# Exploring a minibinder against a rhodanese domain

The target is a rhodanese domain-containing protein from Dinophyceae.

Target sequence: MVRDLLMKNLCLLVDLRGDDRASGLIEGAVHEPAIGAVPFPTRVPNLVQQWADQNLVVFTCQYSAHRAPQCANWYRQVTSKQQRVAILTGGFRGWEAKGLPVQSVEAAEQEQQAAADRAAIVAGSRIIGLA

Starting binder sequence: MSEREARLKLREAMEMYMREQIRHARKELESEEEIEPDVLEELEEFIEELLSWIKRNFSSDELEEEVEELRRKLRRLRRRRQ

Predicted starting complex, target first:
Amino acid sequence: MVRDLLMKNLCLLVDLRGDDRASGLIEGAVHEPAIGAVPFPTRVPNLVQQWADQNLVVFTCQYSAHRAPQCANWYRQVTSKQQRVAILTGGFRGWEAKGLPVQSVEAAEQEQQAAADRAAIVAGSRIIGLA
Amino acid sequence: MSEREARLKLREAMEMYMREQIRHARKELESEEEIEPDVLEELEEFIEELLSWIKRNFSSDELEEEVEELRRKLRRLRRRRQ
Repeated sequence: MVRDLLMKNLCLLVDLRGDDRASGLIEGAVHEPAIGAVPFPTRVPNLVQQWADQNLVVFTCQYSAHRAPQCANWYRQVTSKQQRVAILTGGFRGWEAKGLPVQSVEAAEQEQQAAADRAAIVAGSRIIGLA
Repeated sequence: MSEREARLKLREAMEMYMREQIRHARKELESEEEIEPDVLEELEEFIEELLSWIKRNFSSDELEEEVEELRRKLRRLRRRRQ
């Protein structure tokens, strides 16, 4: 199950959603929107390089019935045959319907800010220690 | 390449991409085969996202109207299923 693999760092879960991320987030997923400033197919070579160390890349959108199959197909055409590429069956809504953990956008933003604050404290501590 | 030239090329690439996406979505909505419920829901999310992107970032009345047409077609299909 993708949840177990995600918890064990055995896959990369890619959220292709845009505004529909307001429905909630899957913790640990990376955001790579299907619609953005650069066409998704044009982004694929860089993504393949960036994610080359992943054995399994899993794409999701809201229902995994249009954006995810399309983006996964473009990605698969470029990446190595050794990297597995899959789709989160049922998408975010399927994840939600199974009662799996969902993070609110607000909670995710608060955690991102807290992590940035911790990193700044660590950086500041190193500067004082060197002085 | 100048920053202006790069922005123009990116805009052209994005326009071609959006036209291809509109064509694919229209073809899917005009299919004689029954559309699976999850596919219909996902197409609606995609169409709304595409329309929102165009309004915020692309300022093309033509593309906006083409996507509005897709949204109307999808809503018509949804009504027939109710």

All structures and outcomes here are computed predictions rather than measurements.

## Trial 1

The binder receives A13->S, E41->V and L50->K. A13 grazes target P39, E41 rests against target Y63, and L50 against target I35. Together, the changes are expected to lower affinity sharply, and no reliable pose emerges. Placing a charged lysine against hydrophobic I35 is one plausible cause.

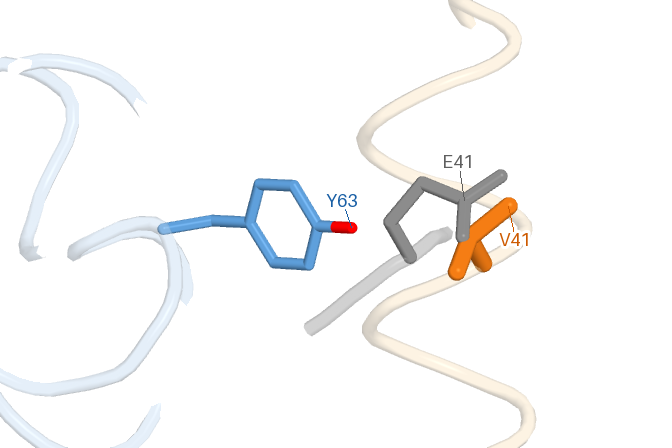
E41->V beside target Y63, with the old side chain gray, the new one orange and target residues blue. Each close-up shows one of several predicted models, with close polar atoms joined by dashes; the discussion ignores those that don't recur across predictions.

## Trial 2

Next come A13->E, W53->F and D61->E. Binder A13 brushes target P39, W53 covers target I35, G36 and A37, and D61 makes no lasting contact. The predicted effect on binding is about neutral, so the starting design remains the current lead. F53 covers the same three residues, suggesting that a smaller aromatic ring suffices, while E13 only skims target P39 and T42.

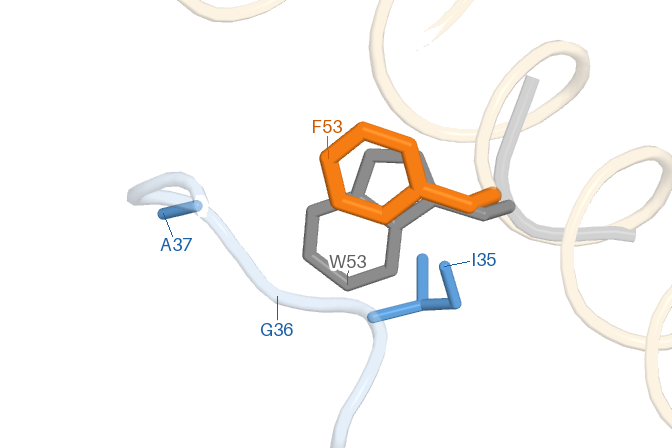
W53->F with target I35, G36 and A37.

## Trial 3

This trial combines E42->H, S52->E and W53->L. Binder E42 hydrogen-bonds to the backbone of target Q62, Y63 and S64 and forms a salt bridge with target R67. S52 hydrogen-bonds to target D19, and W53 covers target I35 to A37. Recognition is predicted to be far poorer, with no dependable pose. Histidine probably cannot replace a carboxylate that satisfies both a backbone loop and an arginine, though E52 might also repel D19.

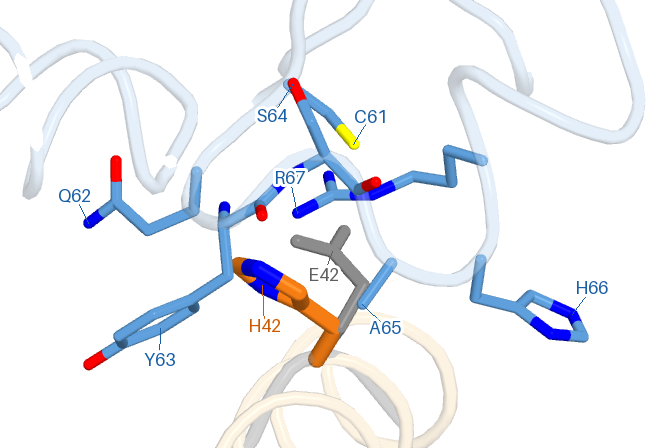
E42->H, overlaid on the lead's pose, with target C61 to R67.

## Trial 4

The changes are E41->Q, E42->Q and S52->N, at binder positions contacting target Y63, the 62–64 loop with R67, and D19, respectively. They are expected to weaken binding greatly, and the binder is not placed with confidence. Glutamine keeps glutamate's shape without its charge, hinting that position 42 needs the charge, although the other changes may contribute.

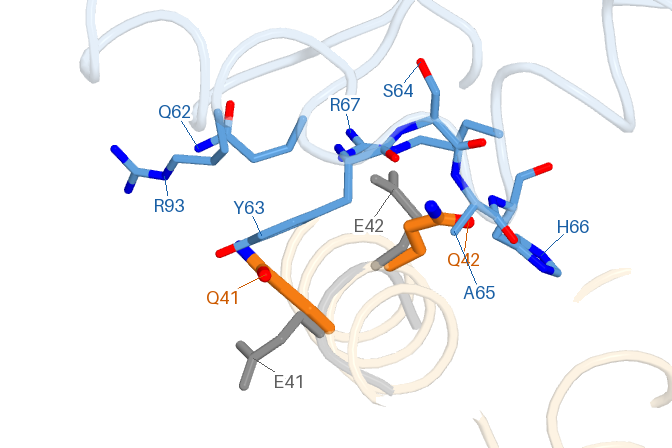
E42->Q and E41->Q, overlaid on the lead's pose, with target Q62 to R67 and R93.

## Trial 5

Here the binder takes D38->F, L43->K and L50->F, replacing residues that lie against target Y63, H66 and I35, respectively. The computed effect is strongly unfavorable. F38 touches Y63 and A65, K43 hydrogen-bonds to H66, and F50 retains I35. However, binder S52 and R56 both lose target D19, and E45 loses target Q62. The larger side chains may shift the helix, gaining locally at a cost farther along.

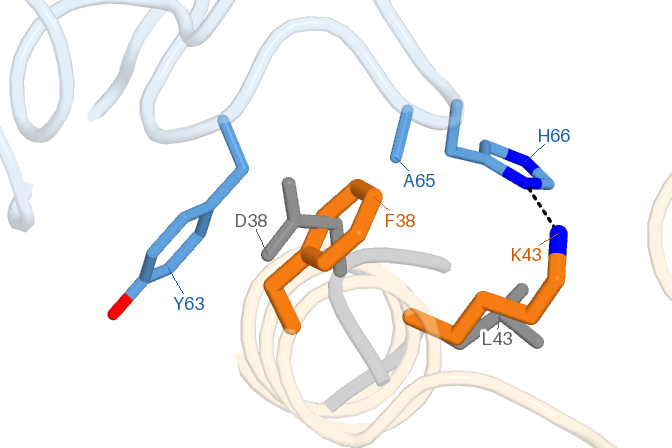
D38->F and L43->K with target Y63, A65 and H66.

## Trial 6

This variant carries E45->F, F46->D and E49->D. Binder E45 and E49 sit near the like-charged target D20 while touching target Q62 and I35, respectively. F46 lies against target I35, H66 and R67. Modelled recognition is poorer. F45 rests on D20 and Q62, and both new aspartates form salt bridges with R67, but binder E42 and L43 lose their packing on H66, and L50 leaves I35. The new charge pairs may not repay the loss of the ring at 46.

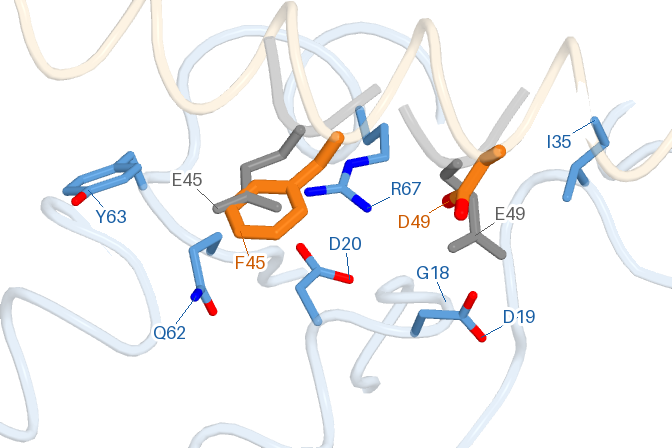
E49->D and E45->F with target D19, D20, I35, Q62 and R67.

## Trial 7

The changes are R11->K, E45->H and E49->D. Binder R11 has no regular target contact, while E45 and E49 both lie near acidic target D20. The combination is expected to raise affinity and becomes the current lead. H45 settles against target D20 and Q62, removing a likely repulsion. D49 stays near D20 but touches target I35 and pairs with target R67. Better charge matching probably helps, even though binder S52 loses its hydrogen bond to target D19. D49 also appeared in trial 6, but this time F46 is kept.

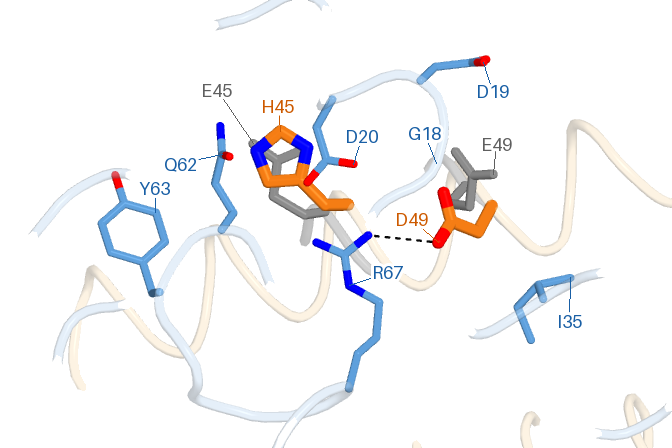
E49->D and E45->H with target D19, D20, I35, Q62 and R67.

## Trial 8

The current lead receives D38->Y, V39->I and L43->F. Binder D38 touches target Y63, V39 grazes target A65, and L43 meets target H66. The predicted effect is very unfavorable, leaving no trustworthy pose. All three replacements are larger and may crowd the loop that holds binder E42.

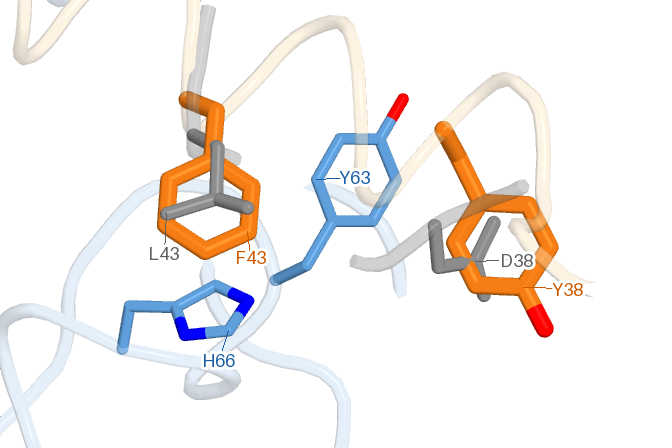
D38->Y and L43->F with target Y63 and H66.

## Trial 9

Next are M14->Q, D38->Q and R56->P. Binder M14 spans target A37, V38 and P39, D38 touches target Y63, and R56 now lacks a persistent contact. Recognition is predicted to be much poorer. Q38 keeps Y63, but Q14 retains only P39. A polar amide probably suits this nonpolar stretch less well, and proline may also disturb the binder's second helix.

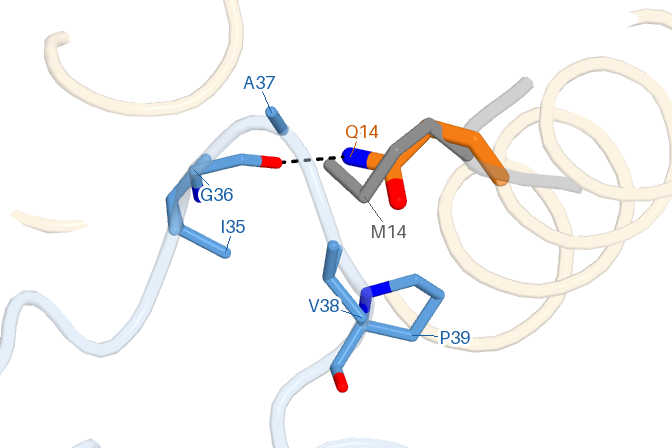
M14->Q with target I35 to P39.

## Trial 10

This trial makes Y17->F, L43->I and R76->E. Binder Y17 sits against target P39, P41 and W74, L43 meets target H66, and R76 has no stable target contact. The changes are expected to strengthen binding, and the variant becomes the current lead. F17 and I43 keep the same partners, while binder M14 gains target G36 and Q21 gains W74. A ring without a hydroxyl may suit the prolines and tryptophan better, but the three contributions cannot be separated.

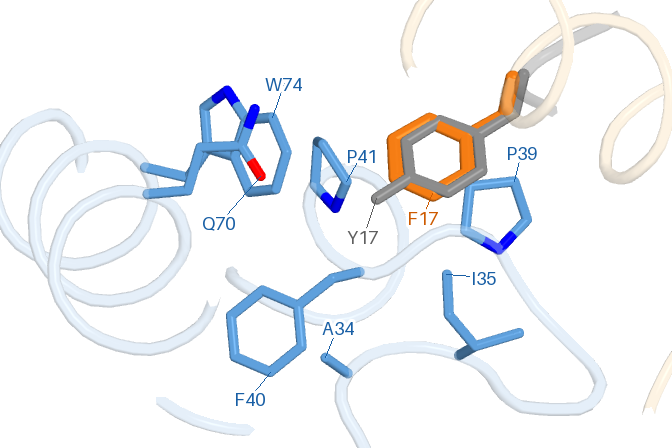
Y17->F with target A34, I35, P39, F40, P41, Q70 and W74.

## Trial 11

The binder takes L10->E, Q21->E and W53->Y. L10 touches target V38, and Q21 hydrogen-bonds to target Q70 beside W74. W53 rests on target I35 and hydrogen-bonds to the G36 backbone. The computed effect is unfavorable. E21 keeps its contacts, Y53 covers I35 to A37 without the hydrogen bond, and E10 only skims target A37 and V38, both of which binder M14 loses. Looser packing along this loop, or a new charge beside W74, could be responsible.

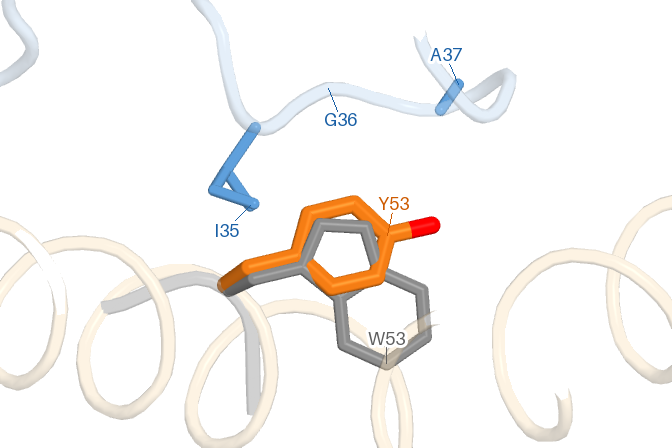
W53->Y with target I35, G36 and A37.

## Trial 12

Here L10->E joins D38->A and V39->L. Binder L10 touches target V38, D38 touches target Y63, and V39 brushes target A65. Recognition is predicted to remain about the same, and the current lead stands. E10 again makes only glancing contact, A38 still meets Y63, and L39 reaches target H66. Position 38 apparently needs no charge, and L10->E alone seems unlikely to explain trial 11.

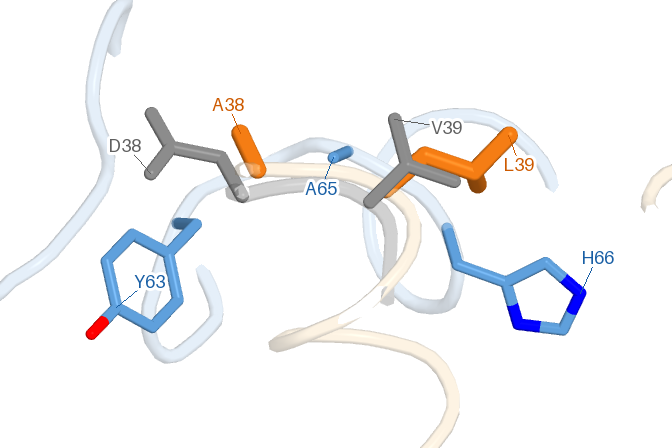
D38->A and V39->L with target Y63, A65 and H66.

## Trial 13

This variant pairs L10->E and V39->L with D61->E. The old binder residues touch target V38, graze target A65 and make no lasting contact, respectively. Affinity is expected to stay essentially intact, and nothing is carried forward. E10 lies against V38, L39 skims target A65 and H66, and E61 remains unengaged. These peripheral positions appear forgiving.

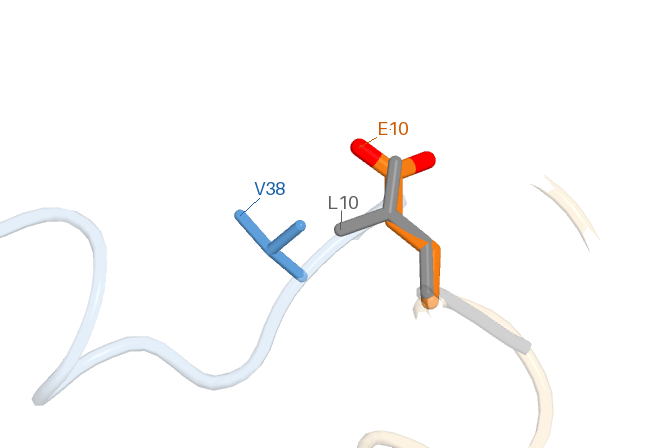
L10->E beside target V38.

## Trial 14

The changes are F17->Y, E28->D and S52->K. Binder F17 lies against target P39, P41 and W74, E28 hydrogen-bonds to target H66, and S52 brushes target D19. The predicted effect is strongly unfavorable. Y17 keeps its partners and K52 forms a salt bridge with D19, but the shorter D28 hardly reaches H66. Binder Q21 also loses W74, and E42 loses its bond to the target S64 backbone. These scattered losses may outweigh the new charge pair.

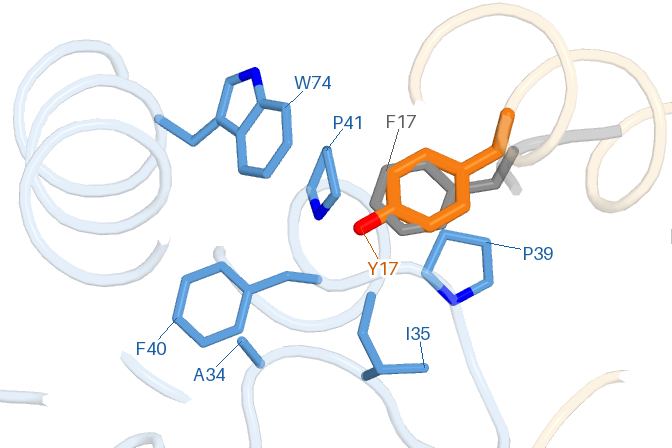
F17->Y with target A34, I35, P39, F40, P41 and W74.

## Trial 15

Next come E42->W, H45->K and D49->E. Binder E42 grips the target's 62–64 backbone and R67, H45 rests on target D20 and Q62, and D49 also pairs with R67. Modelled recognition is far poorer, without a convincing pose. Tryptophan is the likeliest cause, since it brings bulk and no negative charge to a site that seems suited to a carboxylate.

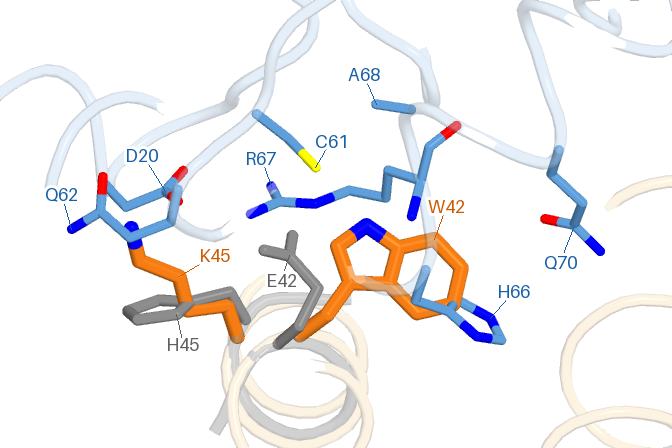
E42->W and H45->K, overlaid on the lead's pose, with target D20, Q62, H66 and R67.

## Trial 16

This trial combines E42->S, I43->M and F46->W. All three original binder residues touch target H66, and E42 also holds the adjoining backbone and R67. The changes are expected to reduce affinity greatly, and no reliable pose is found. Serine is probably too short to replace E42's network, and W46 may add crowding.

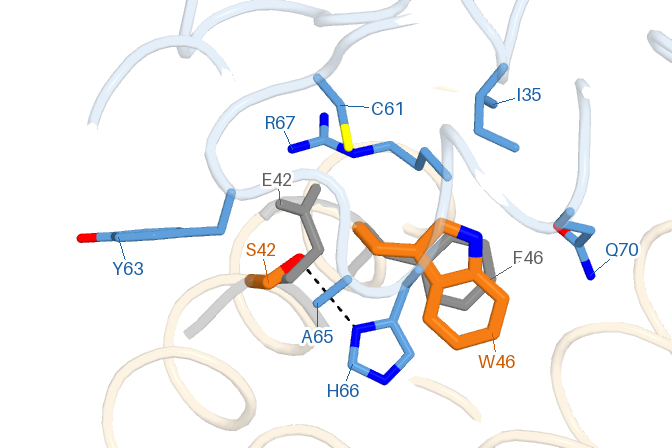
E42->S and F46->W with target I35, Y63, A65, H66 and R67.

## Trial 17

The binder receives Q21->M, E42->D and D49->N. Q21 hydrogen-bonds to target Q70, while E42 and D49 both pair with target R67. The computed effect is very unfavorable, although a pose survives. D42 keeps the salt bridge, but its backbone bonds shift from target residues 62–64 to 63–66. M21 loses the hydrogen bond and N49 the salt bridge. Charge at 42 may preserve docking, while its shorter reach or the other losses could explain the decline.

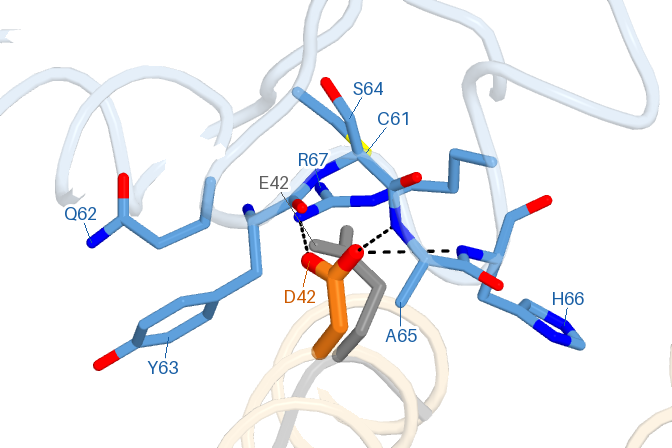
E42->D with target C61 to R67.

## Trial 18

The changes are H45->D, F46->Y and D61->E. Binder H45 touches target D20 and Q62, F46 touches target H66, and D61 has no regular partner. Recognition is predicted to be much poorer. Y46 reaches target I35 and R67 as well, but D45 puts a negative charge back beside D20, and binder E42 loses its bond to target S64. Since D61->E appeared in two neutral trials, repulsion at 45 or the added hydroxyl at 46 is more suspect.

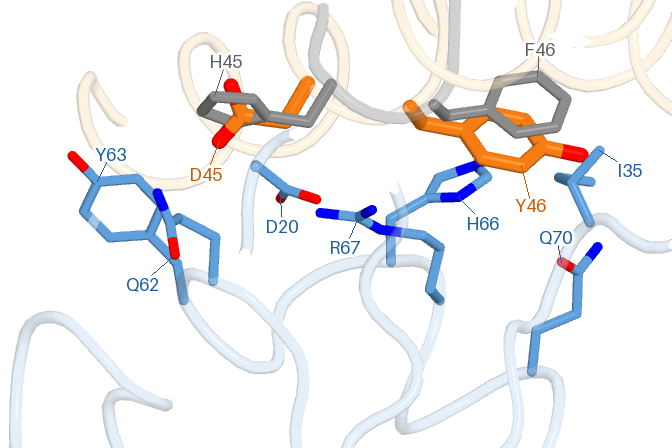
H45->D and F46->Y with target D20, I35, Q62, H66 and R67.

## Trial 19

This variant carries M14->Y, E41->F and H45->Y. Binder M14 covers target G36 to P39, E41 touches target Y63, and H45 meets target D20 and Q62. These changes are expected to lower affinity substantially. The rings keep those partners, Y14 adds a hydrogen bond to the G36 backbone, and Y45 reaches Y63. The contacts explain little here, though binder E42 again loses its bond to target S64, perhaps through crowding.

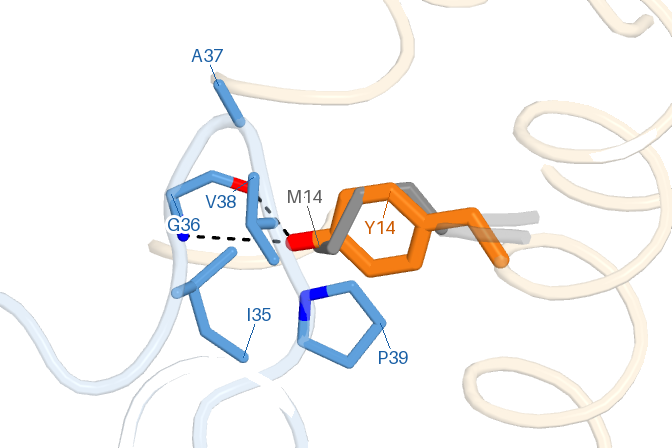
M14->Y with target I35 to P39.

## The resulting design

The best design overall comes from trial 10. It carries R11->K, Y17->F, L43->I, E45->H, E49->D and R76->E, has a confidently modelled interface, and is predicted to bind better than the starting design.

Final binder sequence: MSEREARLKLKEAMEMFMREQIRHARKELESEEEIEPDVLEEIEHFIEDLLSWIKRNFSSDELEEEVEELRRKLRELRRRRQ

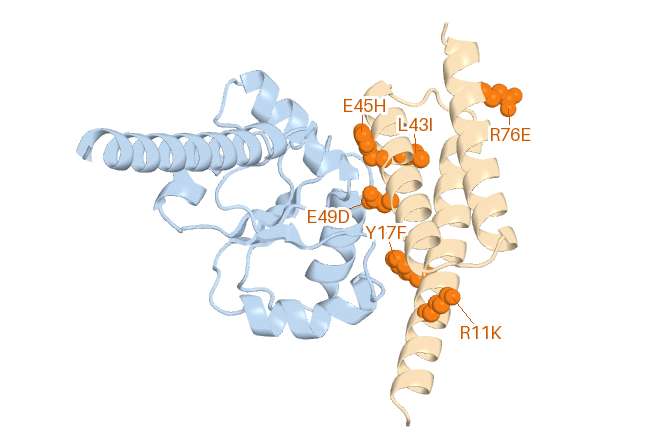
The final complex, with the target pale blue, the binder pale orange and side chains that differ from the start shown as orange spheres.

## What this target wants from a binder

Above all, the predictions favor glutamate at binder position 42, engaging the target's 62–64 backbone and R67. Every variant replacing it fares far worse, though always alongside other changes. Nearby, they favor histidine at 45 against target D20 and Q62, aspartate at 49 toward R67, and I43 and F46 against H66.

Nonpolar side chains carry much of the remaining modelled interface: binder M14 along target G36 to P39, F17 against P39, P41 and W74, and L50 with an aromatic residue at 53 over I35. Binder Q21 and E28 add hydrogen bonds to target Q70 and H66. Binder positions 10, 39 and 61 tolerate some variation.

The predictions argue against an acid at binder position 45, polar replacements at 14, 46 or 50, and extra aromatic bulk at 38, 41 or 43. They also warn against trusting a new contact when established ones are lost elsewhere.